# Redesigning an antibody against a Camelimonas head-tail adaptor

The starting design is an antibody Fv whose light chain lies across strands of the target, a head-tail adaptor from Camelimonas, while its heavy chain reaches a neighbouring loop. All structures and binding outcomes here are computed, not measured.

Target: MNATGVNGGGSRRRRIIIEQAVDTPDGAGGFSRVWSPQAAVWASFRLIRAAPRDMADRPALAVVWSVRLRWRDDLDGTRRLRDGARIFTILGGGDPDGRKAWLDVRVEEETA

Starting design: VH: EVQLVQSGPELKKPGASVKVSCKASGYTFTSNQMNWVRQAPGQGLEWMGWIDTDTGKPTYADDFKGRFVFSLDTSVSTAYLQISSLKAEDTAVYYCERRRFFDNWGQGTLVTVSS VL: DIQVTQSPSSLSASVGDRVTITCITSTDIDSLLNWYQQKPGKVPKLLISGASTLQPGVPSRFSGSGSGTDFTLTISSLQPEDVATYYCLQIWNLPNTFGQGTKVEIK

Modelled complex:
């Protein structure tokens, strides 16, 4: 399904990966976490915030996107989004019109 | 504990219909999609399609469009596979599988179609 | 539809041998490939998700590797309880597609 909206700079349909955290006991009373690819979906990204760097020695600020994809109810805190090497942490989301057709997810892009 | 319990084996004549049930427990049924997988005797696994357990919307592989119908009864956390106009080549074990994690399978339901 | 070619169709090996099973897909599927084990008379069991993620409770002698179109399941030291048919499944596109299966036997 093509989800390209039309408005806002940076809105483009792309194929992204939904990954599931898998926690495995490490034998020392803790857990190790790996991220397991679980689904590929079409999504469109709209930039919400990319604050410019004003100070030479300040850390890079996180970039926040709104990601629109077809409705699903399995994107919770145990999941993240990936586009190639780019990793996006889910901050929250909702059904924009209440019809369970689309899902808008707010994500923070991890910086290298 | 996640469990998927399927209905018992069926013996049918060609032209009849069958409805296989898959009752889920141990998780939130409506937040996990359900796959259906066929395995004919001595053959490999064949993905038939899946049903969105929240919306009830099914998706079928091309070979299963028509006589195969996925449905739900969310009040009893149960998915169904109905096969109409049964043919001998429909003889197989039919599995349900929780799609979200791909990790829990029903025990399988043998459907045998013979004259 | 994405074709998945699994090889070999069968193999026979001794206890302790290293066993390698491959799946090749007709198009790039990133790492959206699962591996299943089906012991005789049993239901399939997920071993590896997303090409390389070992599932909880699966022995560490099992491993998966690959991305794109070429994927490998490895059993580092074959055990008698590993007699089974192994299947890969691509989950990149609908319809999802199983490989044909690889029957593993002990010599």
């Amino acid at each position: 399904m093509n989800a390209t909206g039309v408005n806002g700079g940076g809105s483009r349909r792309r194929r992204i990966i939904i990954e599931q955290a898998v926690d495995t006991p490490d034998g020392a009373g803790g857990f190790s976490r790996v991220w397991s690819p679980q689904a590929a979906v079409w999504a469109s990204f709209r930039l919400i915030r990319a604050a410019p760097r004003d100070m030479a020695d300040r850390p890079a600020l996180a970039v926040v996107w709104s990601v629109r994809l077809r409705w699903r109810d399995d994107l919770d805190g145990t999941r993240r989004l990936r586009d190639g090497a780019r990793i996006f942490t889910i901050l929250g989301g909702g059904d924009p019109d209440g019809r369970k057709a689309w899902l808008d997810v707010r994500v923070e892009e991890e910086t290298a | 504990e996640v469990q998927l319990v399927q209905s018992g084996p069926e013996l049918k004549k060609p032209g009849a219909s069958v409805k296989v049930s898959c009752k889920a427990s141990g998780y939130t049924f409506t937040s996990n999609q359900m796959n259906w997988v066929r395995q004919a005797p001595g053959q490999g696994l064949e993905w038939m399609g899946w049903i969105d357990t929240d919306t009830g919307k099914p998706t079928y592989a091309d070979d299963f469009k028509g006589r195969f119908v996925f449905s739900l009864d969310t009040s009893v956390s149960t998915a169904y596979l109905q096969i109409s106009s049964l043919k001998a080549e429909d003889t197989a074990v039919y599995y349900c599988e929780r799609r979200r994690f791909f990790d829990n399978w029903g025990q399988g339901t043998l459907v045998t179609v013979s004259s | 539809d994405i074709q998945v070619t699994q090889s070999p169709s069968s193999l026979s090996a001794s206890v302790g041998d290293r066993v390698t099973i491959t799946c090749i897909t007709s198009t790039d599927i990133d790492s959206l490939l699962n591996w299943y084990q089906q012991k005789p008379g049993k239901v399939p069991k997920l071993l590896i998700s997303g090409a390389s993620t070992l599932q909880p409770g699966v022995p560490s002698r099992f491993s998966g590797s690959g991305s794109g179109t070429d994927f490998t399941l490895t059993i580092s030291s074959l055990q008698p309880e590993d007699v089974a048919t192994y299947y890969c499944l691509q989950i990149w596109n609908l319809p999802n597609t199983f490989g044909q299966g690889t029957k593993v036997e002990i010599k």

Numbering is sequential along each chain. Residues marked heavy or light are the antibody's, and all others are the target's. Light Leu32 and light Trp92 rest against Ile17, light Asp30 forms a salt bridge with Arg82, and heavy Asp54 hydrogen-bonds to Trp71.

Each variant is built on and compared with the current lead, initially this design. Its replacements carry forward only if it takes the lead.

## Heavy S31V, R100L and F101Y

How do these changes in CDR-H1 and CDR-H3 fare?

Result: They are predicted to be deleterious. In the lead, heavy Ser31 grazes Asp73, heavy Arg100 lies against Asp74 and heavy Phe101 against Gln20. The variant has no reliable pose, but greasy side chains may suit those aspartates poorly.

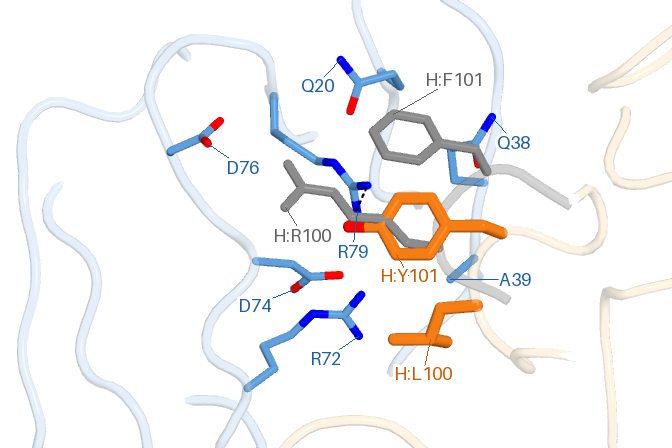
Heavy R100L and F101Y near Gln20, Asp74 and Arg79, with old side chains gray, new ones orange and target residues blue. Here and below, any dashes link polar atoms that lie close in one sampled model; the description keeps to bonds found in a majority of the models.

## Heavy R100N, light T53V and N93D

What follows from changing both CDR3 loops and CDR-L2?

Result: The model finds binding more likely, and this becomes the current lead. Heavy Asn100 removes a positive charge near Arg79, light Asp93 turns a hydrogen bond with Arg15 into a salt bridge, and light Val53 packs against Val34 and Ser36, where threonine met Val22 and Ser36. Better charge matching and nonpolar packing may both contribute.

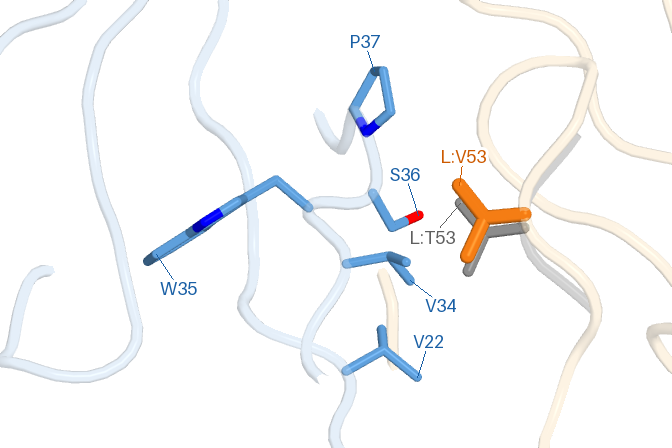
Light T53V beside Val22, Val34 and Ser36.

## Heavy T30V and F101P, light L94T

What happens with a proline in CDR-H3?

Result: The combination is expected to enhance affinity and takes the lead. Heavy Pro101 keeps the backbone hydrogen bond that phenylalanine makes to Gln38 in the previous lead, while heavy Val30 and light Thr94 make no lasting contact. Heavy Asn100 gains hydrogen bonds to Asp74 and Arg79, perhaps because proline stiffens the loop.

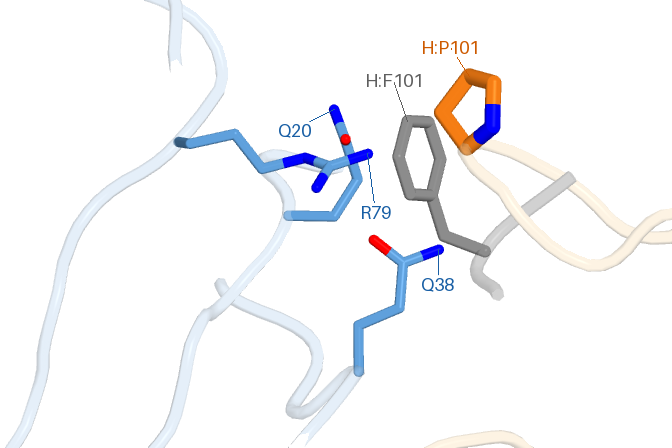
Heavy F101P with Gln20, Gln38 and Arg79.

## Heavy S31A and D54V, light G50R

How does trading polar groups for a new charge fare?

Result: Predicted affinity falls sharply, and no dependable pose emerges. Heavy Ser31 loses its hydroxyl near Asp73, and heavy Asp54 its side chain that can hydrogen-bond near Trp71. Light Gly50 sits beside Ser36 and Pro37, where arginine may not fit.

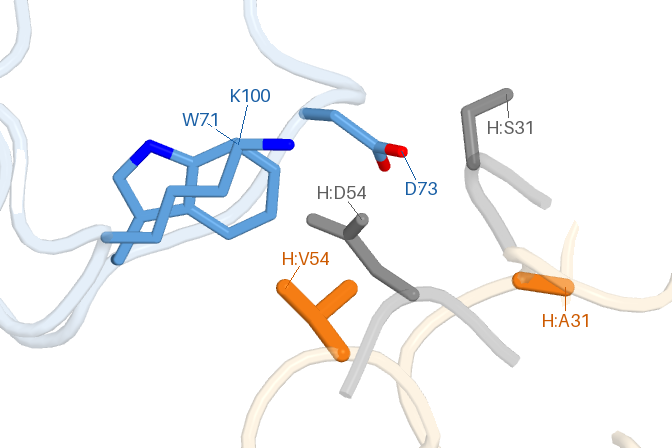
Heavy D54V and S31A near Trp71 and Asp73.

## Heavy D52E, light Q55L and N96L

What do a longer acid and added leucines do?

Result: They are predicted to be beneficial, giving a new current lead. None of these positions touches the target steadily before or after, so contacts do not explain the gain.

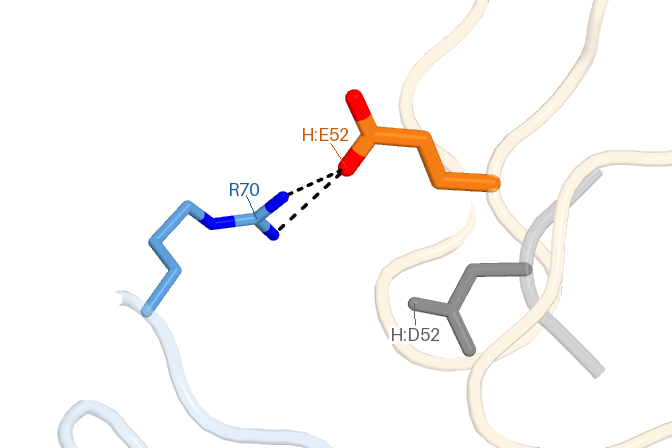
Heavy D52E shown with Arg70.

## Heavy E52Q and F102Q, light V53T

How does the design respond to neutral polar side chains?

Result: This variant is less likely to bind, by the model. Heavy Gln102 loses phenylalanine's packing on Gln20, and heavy 52 remains out of contact. Light Thr53 hydrogen-bonds to Ser36 but gives up Val34, suggesting that the bond does not repay the lost packing.

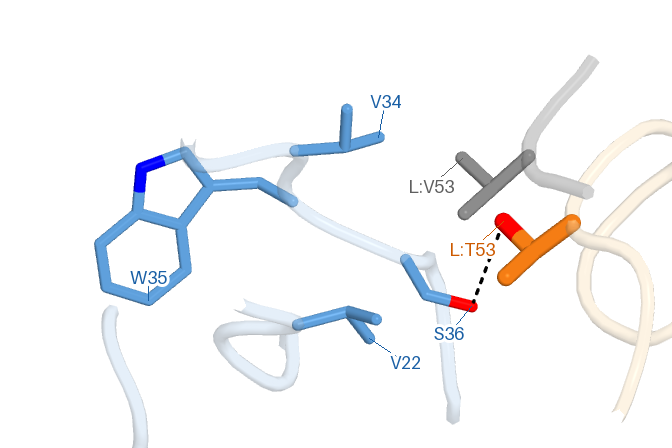
Light V53T with Val22, Val34 and Ser36.

## Heavy E52D, light V53T and D93S

What if two reversions accompany a serine in CDR-L3?

Result: Reduced affinity is expected. Light Thr53 again loses Val34, and light Ser93 only brushes Arg15, where aspartate formed a salt bridge. Heavy 52 stays out of contact, and a new salt bridge from heavy Asp54 to Lys100 apparently fails to compensate.

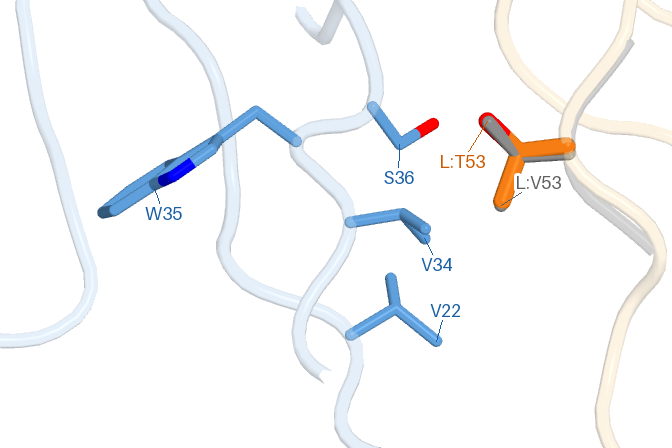
Light V53T alongside Val34 and Ser36.

## Light L32I, P56T and D93E

How do these changes across the light-chain loops fare?

Result: They are predicted to be strongly deleterious. Light Leu32 fits among Ile17, Pro37, Gln38, Ala39 and Ala40, but isoleucine, branching nearer the backbone, misses Ala40. Light Glu93 keeps the charge yet loses the Arg15 salt bridge, suggesting that length matters. Light 56 stays marginal.

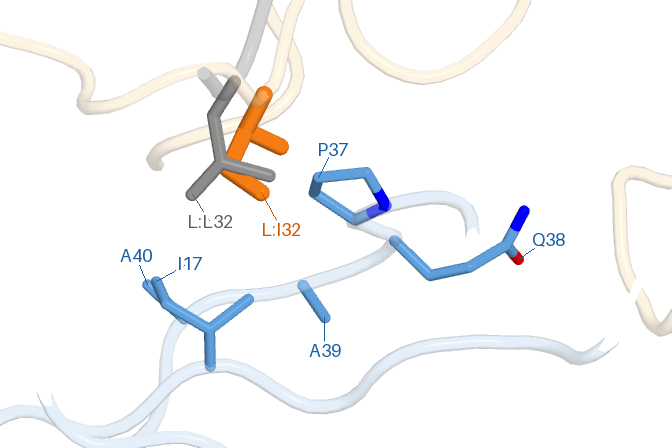
Light L32I among Ile17 and Pro37 through Ala40.

## Heavy D54I and F102S, light I91M

What comes of redistributing hydrophobic bulk?

Result: The model makes binding less likely. Heavy Ile54 packs on Trp71, which aspartate only grazes in the lead, and light 91 remains a glancing contact. Heavy Ser102 loses Gln20, which may outweigh the new packing.

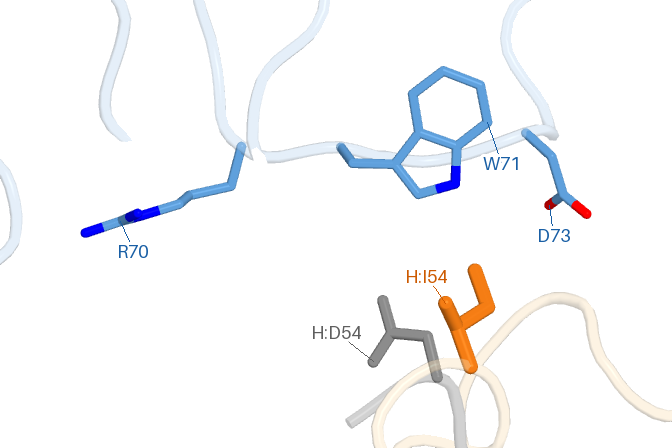
Heavy D54I with Arg70, Trp71 and Asp73.

## Heavy T55D, light D30Y and G50M

What happens when an acid is added to one chain and removed from the other?

Result: A large drop in affinity is predicted, with no trustworthy pose. Tyrosine cannot replace light Asp30's salt bridge to Arg82, and light Met50 may crowd Ser36 and Pro37. Heavy Thr55 has no steady contact to lose.

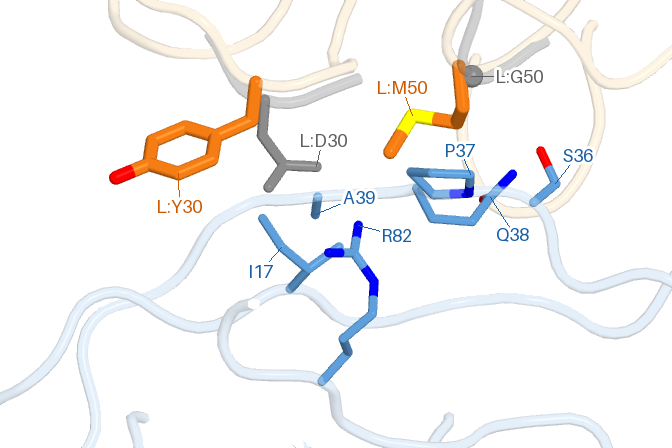
Light G50M and D30Y near Ser36, Pro37 and Arg82, with the variant overlaid on the earlier design's pose.

## Heavy F102Y, light S31I and L32R

How do larger side chains fare in CDR-H3 and CDR-L1?

Result: Binding becomes much less likely in the model, which finds no convincing pose. Light Arg32 plausibly puts charge into leucine's largely nonpolar site. Added bulk at light 31, near Pro37, or a hydroxyl at heavy 102, near Gln20, could also matter.

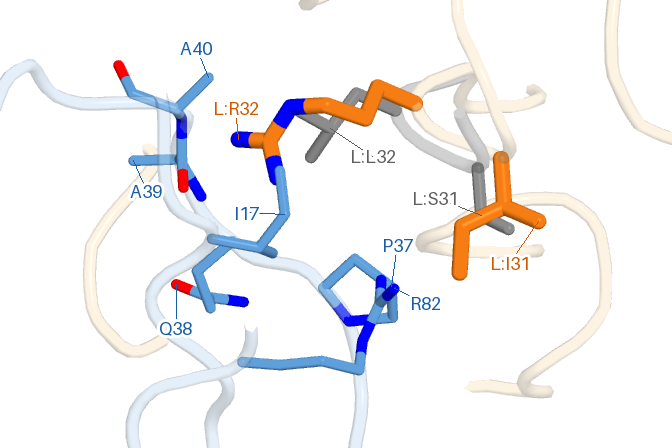
Light L32R and S31I near Ile17 and Pro37, superimposed on the earlier design's pose.

## Light L32K, S49T and G50P

What follows when a framework change joins loop changes?

Result: The set is expected to reduce affinity greatly, and its placement is uncertain. Lysine brings charge to light Leu32's site, threonine may disturb light Ser49's hydrogen bond to Ser36, and proline restricts the backbone that glycine leaves flexible.

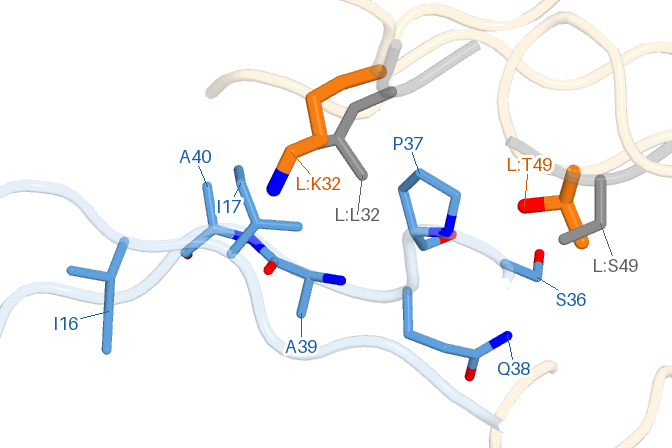
Light L32K and S49T near Ile17 and Ser36, laid onto the earlier design's pose.

## Heavy Y27A and F102L, light V53Q

What do fewer aromatic rings and an added amide do?

Result: The predicted effect is deleterious. Heavy Leu102 loses Gln20 despite being hydrophobic, hinting that the ring's shape matters. Light Gln53 keeps Val34 but loses Val22 and Ser36. Heavy 27 has no steady contact either way.

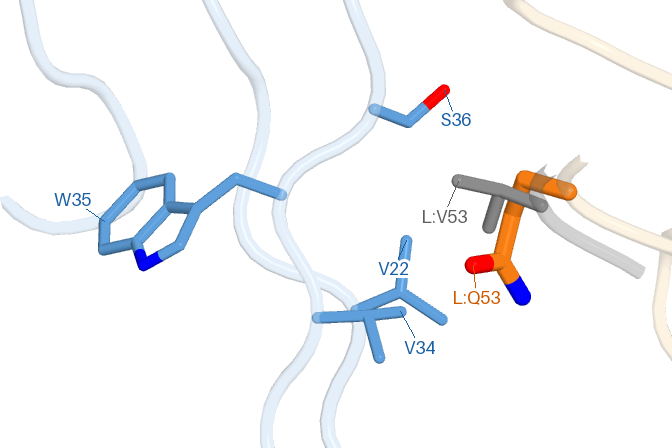
Light V53Q with Val22, Val34 and Ser36.

## Heavy Y27R and E52Q, light V53D

How does rearranging charges affect the design?

Result: Affinity is expected to fall. Light Asp53 only skims the strand that valine packs against, probably because a carboxylate suits it poorly. Heavy Asn100 also loses its bond to Asp74, while heavy Gln52 merely grazes Trp71 and heavy Arg27 makes no lasting contact.

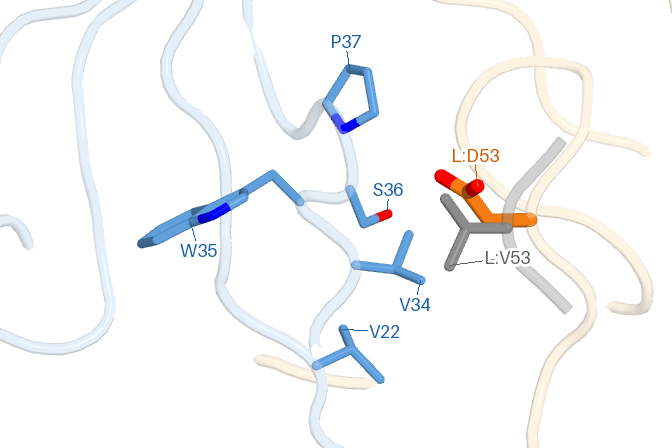
Light V53D near Val22 and Val34 through Pro37.

## Heavy S31A and E52D, light L32A

What happens when side chains are shortened?

Result: By the model, this variant is far less likely to bind. Light Ala32 keeps only a faint touch on Ile17, probably leaving a gap. Heavy Ala31 loses the Arg72 packing and Asp73 hydrogen bonds that serine makes in the current lead. Heavy 52 remains out of contact.

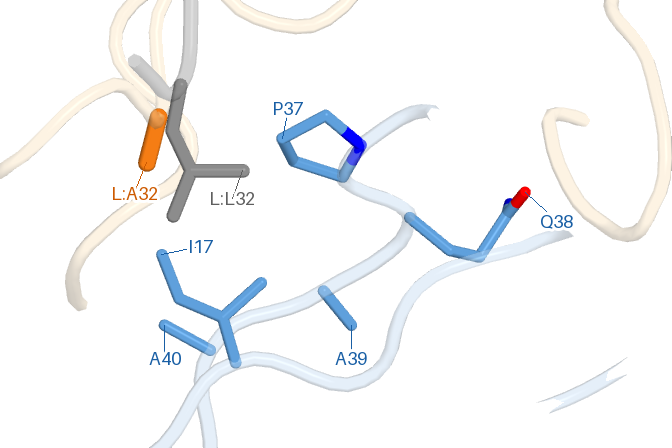
Light L32A with Ile17 and Pro37 through Ala40.

## Heavy N100S, light S31K and G50Q

How does a different set of polar residues fare?

Result: It is predicted to be highly deleterious, and no reliable pose forms. Serine may be too short to bridge Asp74 and Arg79 as heavy Asn100 does, while light Lys31 and light Gln50 may crowd Pro37.

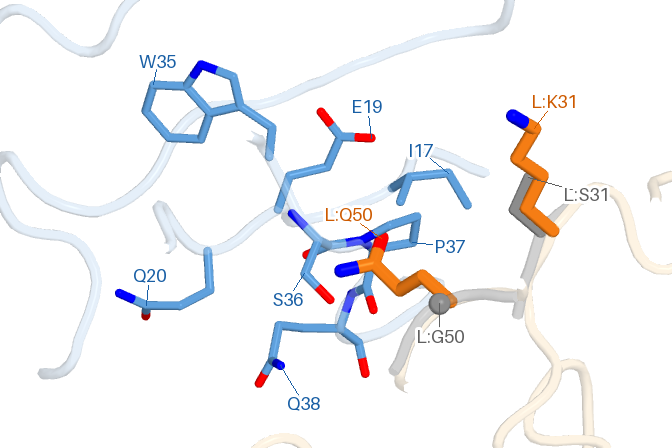
Light G50Q and S31K near Ser36 and Pro37, placed on the earlier design's pose.

## Heavy D54E, light L32V and S49K

What comes of changing side-chain lengths in both chains?

Result: Expected affinity drops steeply, without a credible pose. Valine may underfill light Leu32's site, and lysine is unlikely to reproduce light Ser49's bond to Ser36. Heavy Asp54 has only a glancing Trp71 contact to lose.

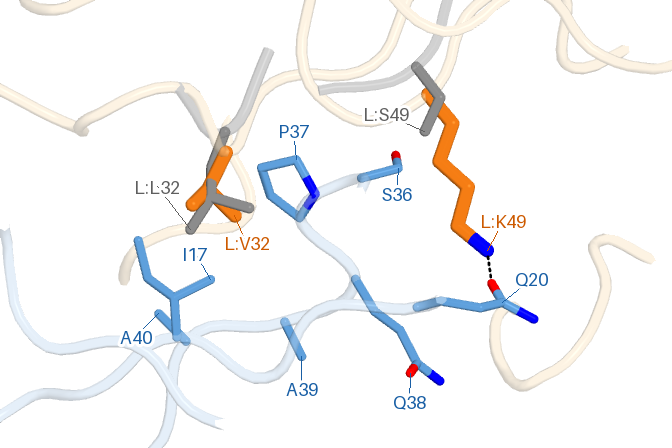
Light L32V and S49K near Ile17, Ser36 and Pro37.

## What this target wants from a binder

The best design carries heavy T30V, D52E, R100N and F101P with light T53V, Q55L, N93D, L94T and N96L. It is predicted to bind far better than the start, with moderate confidence in its interface.

Final design: VH: EVQLVQSGPELKKPGASVKVSCKASGYTFVSNQMNWVRQAPGQGLEWMGWIETDTGKPTYADDFKGRFVFSLDTSVSTAYLQISSLKAEDTAVYYCERRNPFDNWGQGTLVTVSS VL: DIQVTQSPSSLSASVGDRVTITCITSTDIDSLLNWYQQKPGKVPKLLISGASVLLPGVPSRFSGSGSGTDFTLTISSLQPEDVATYYCLQIWDTPLTFGQGTKVEIK

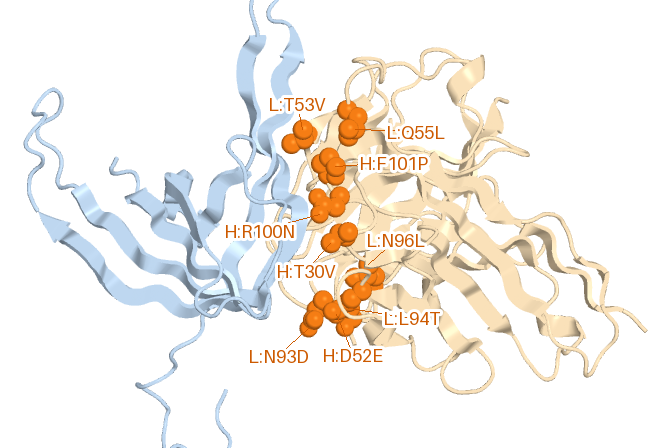
The final complex, with the target pale blue, the binder pale orange and side chains that differ from the start as orange spheres.

Because replacements always came in groups, individual preferences are inferences. The predictions favor nonpolar packing on the target's strands: leucine at light 32 and the unchanged light Trp92 around Ile17 and Ala40, and valine at light 53 against Val22 and Val34. Heavy Pro101 and heavy Phe102 cover Gln20.

Around this core, they favor short polar side chains: aspartates at light 30 and 93 for Arg82 and Arg15, serines at light 49 and heavy 31 for Ser36 and Asp73, and asparagine at heavy 100 for Asp74 and Arg79.

They disfavor replacing light Gly50 or heavy Phe102, putting polar residues at light 53, and charging, shrinking or reshaping light Leu32. Even the similar residues tried at light 32 and 93 appear only in variants predicted to bind less well.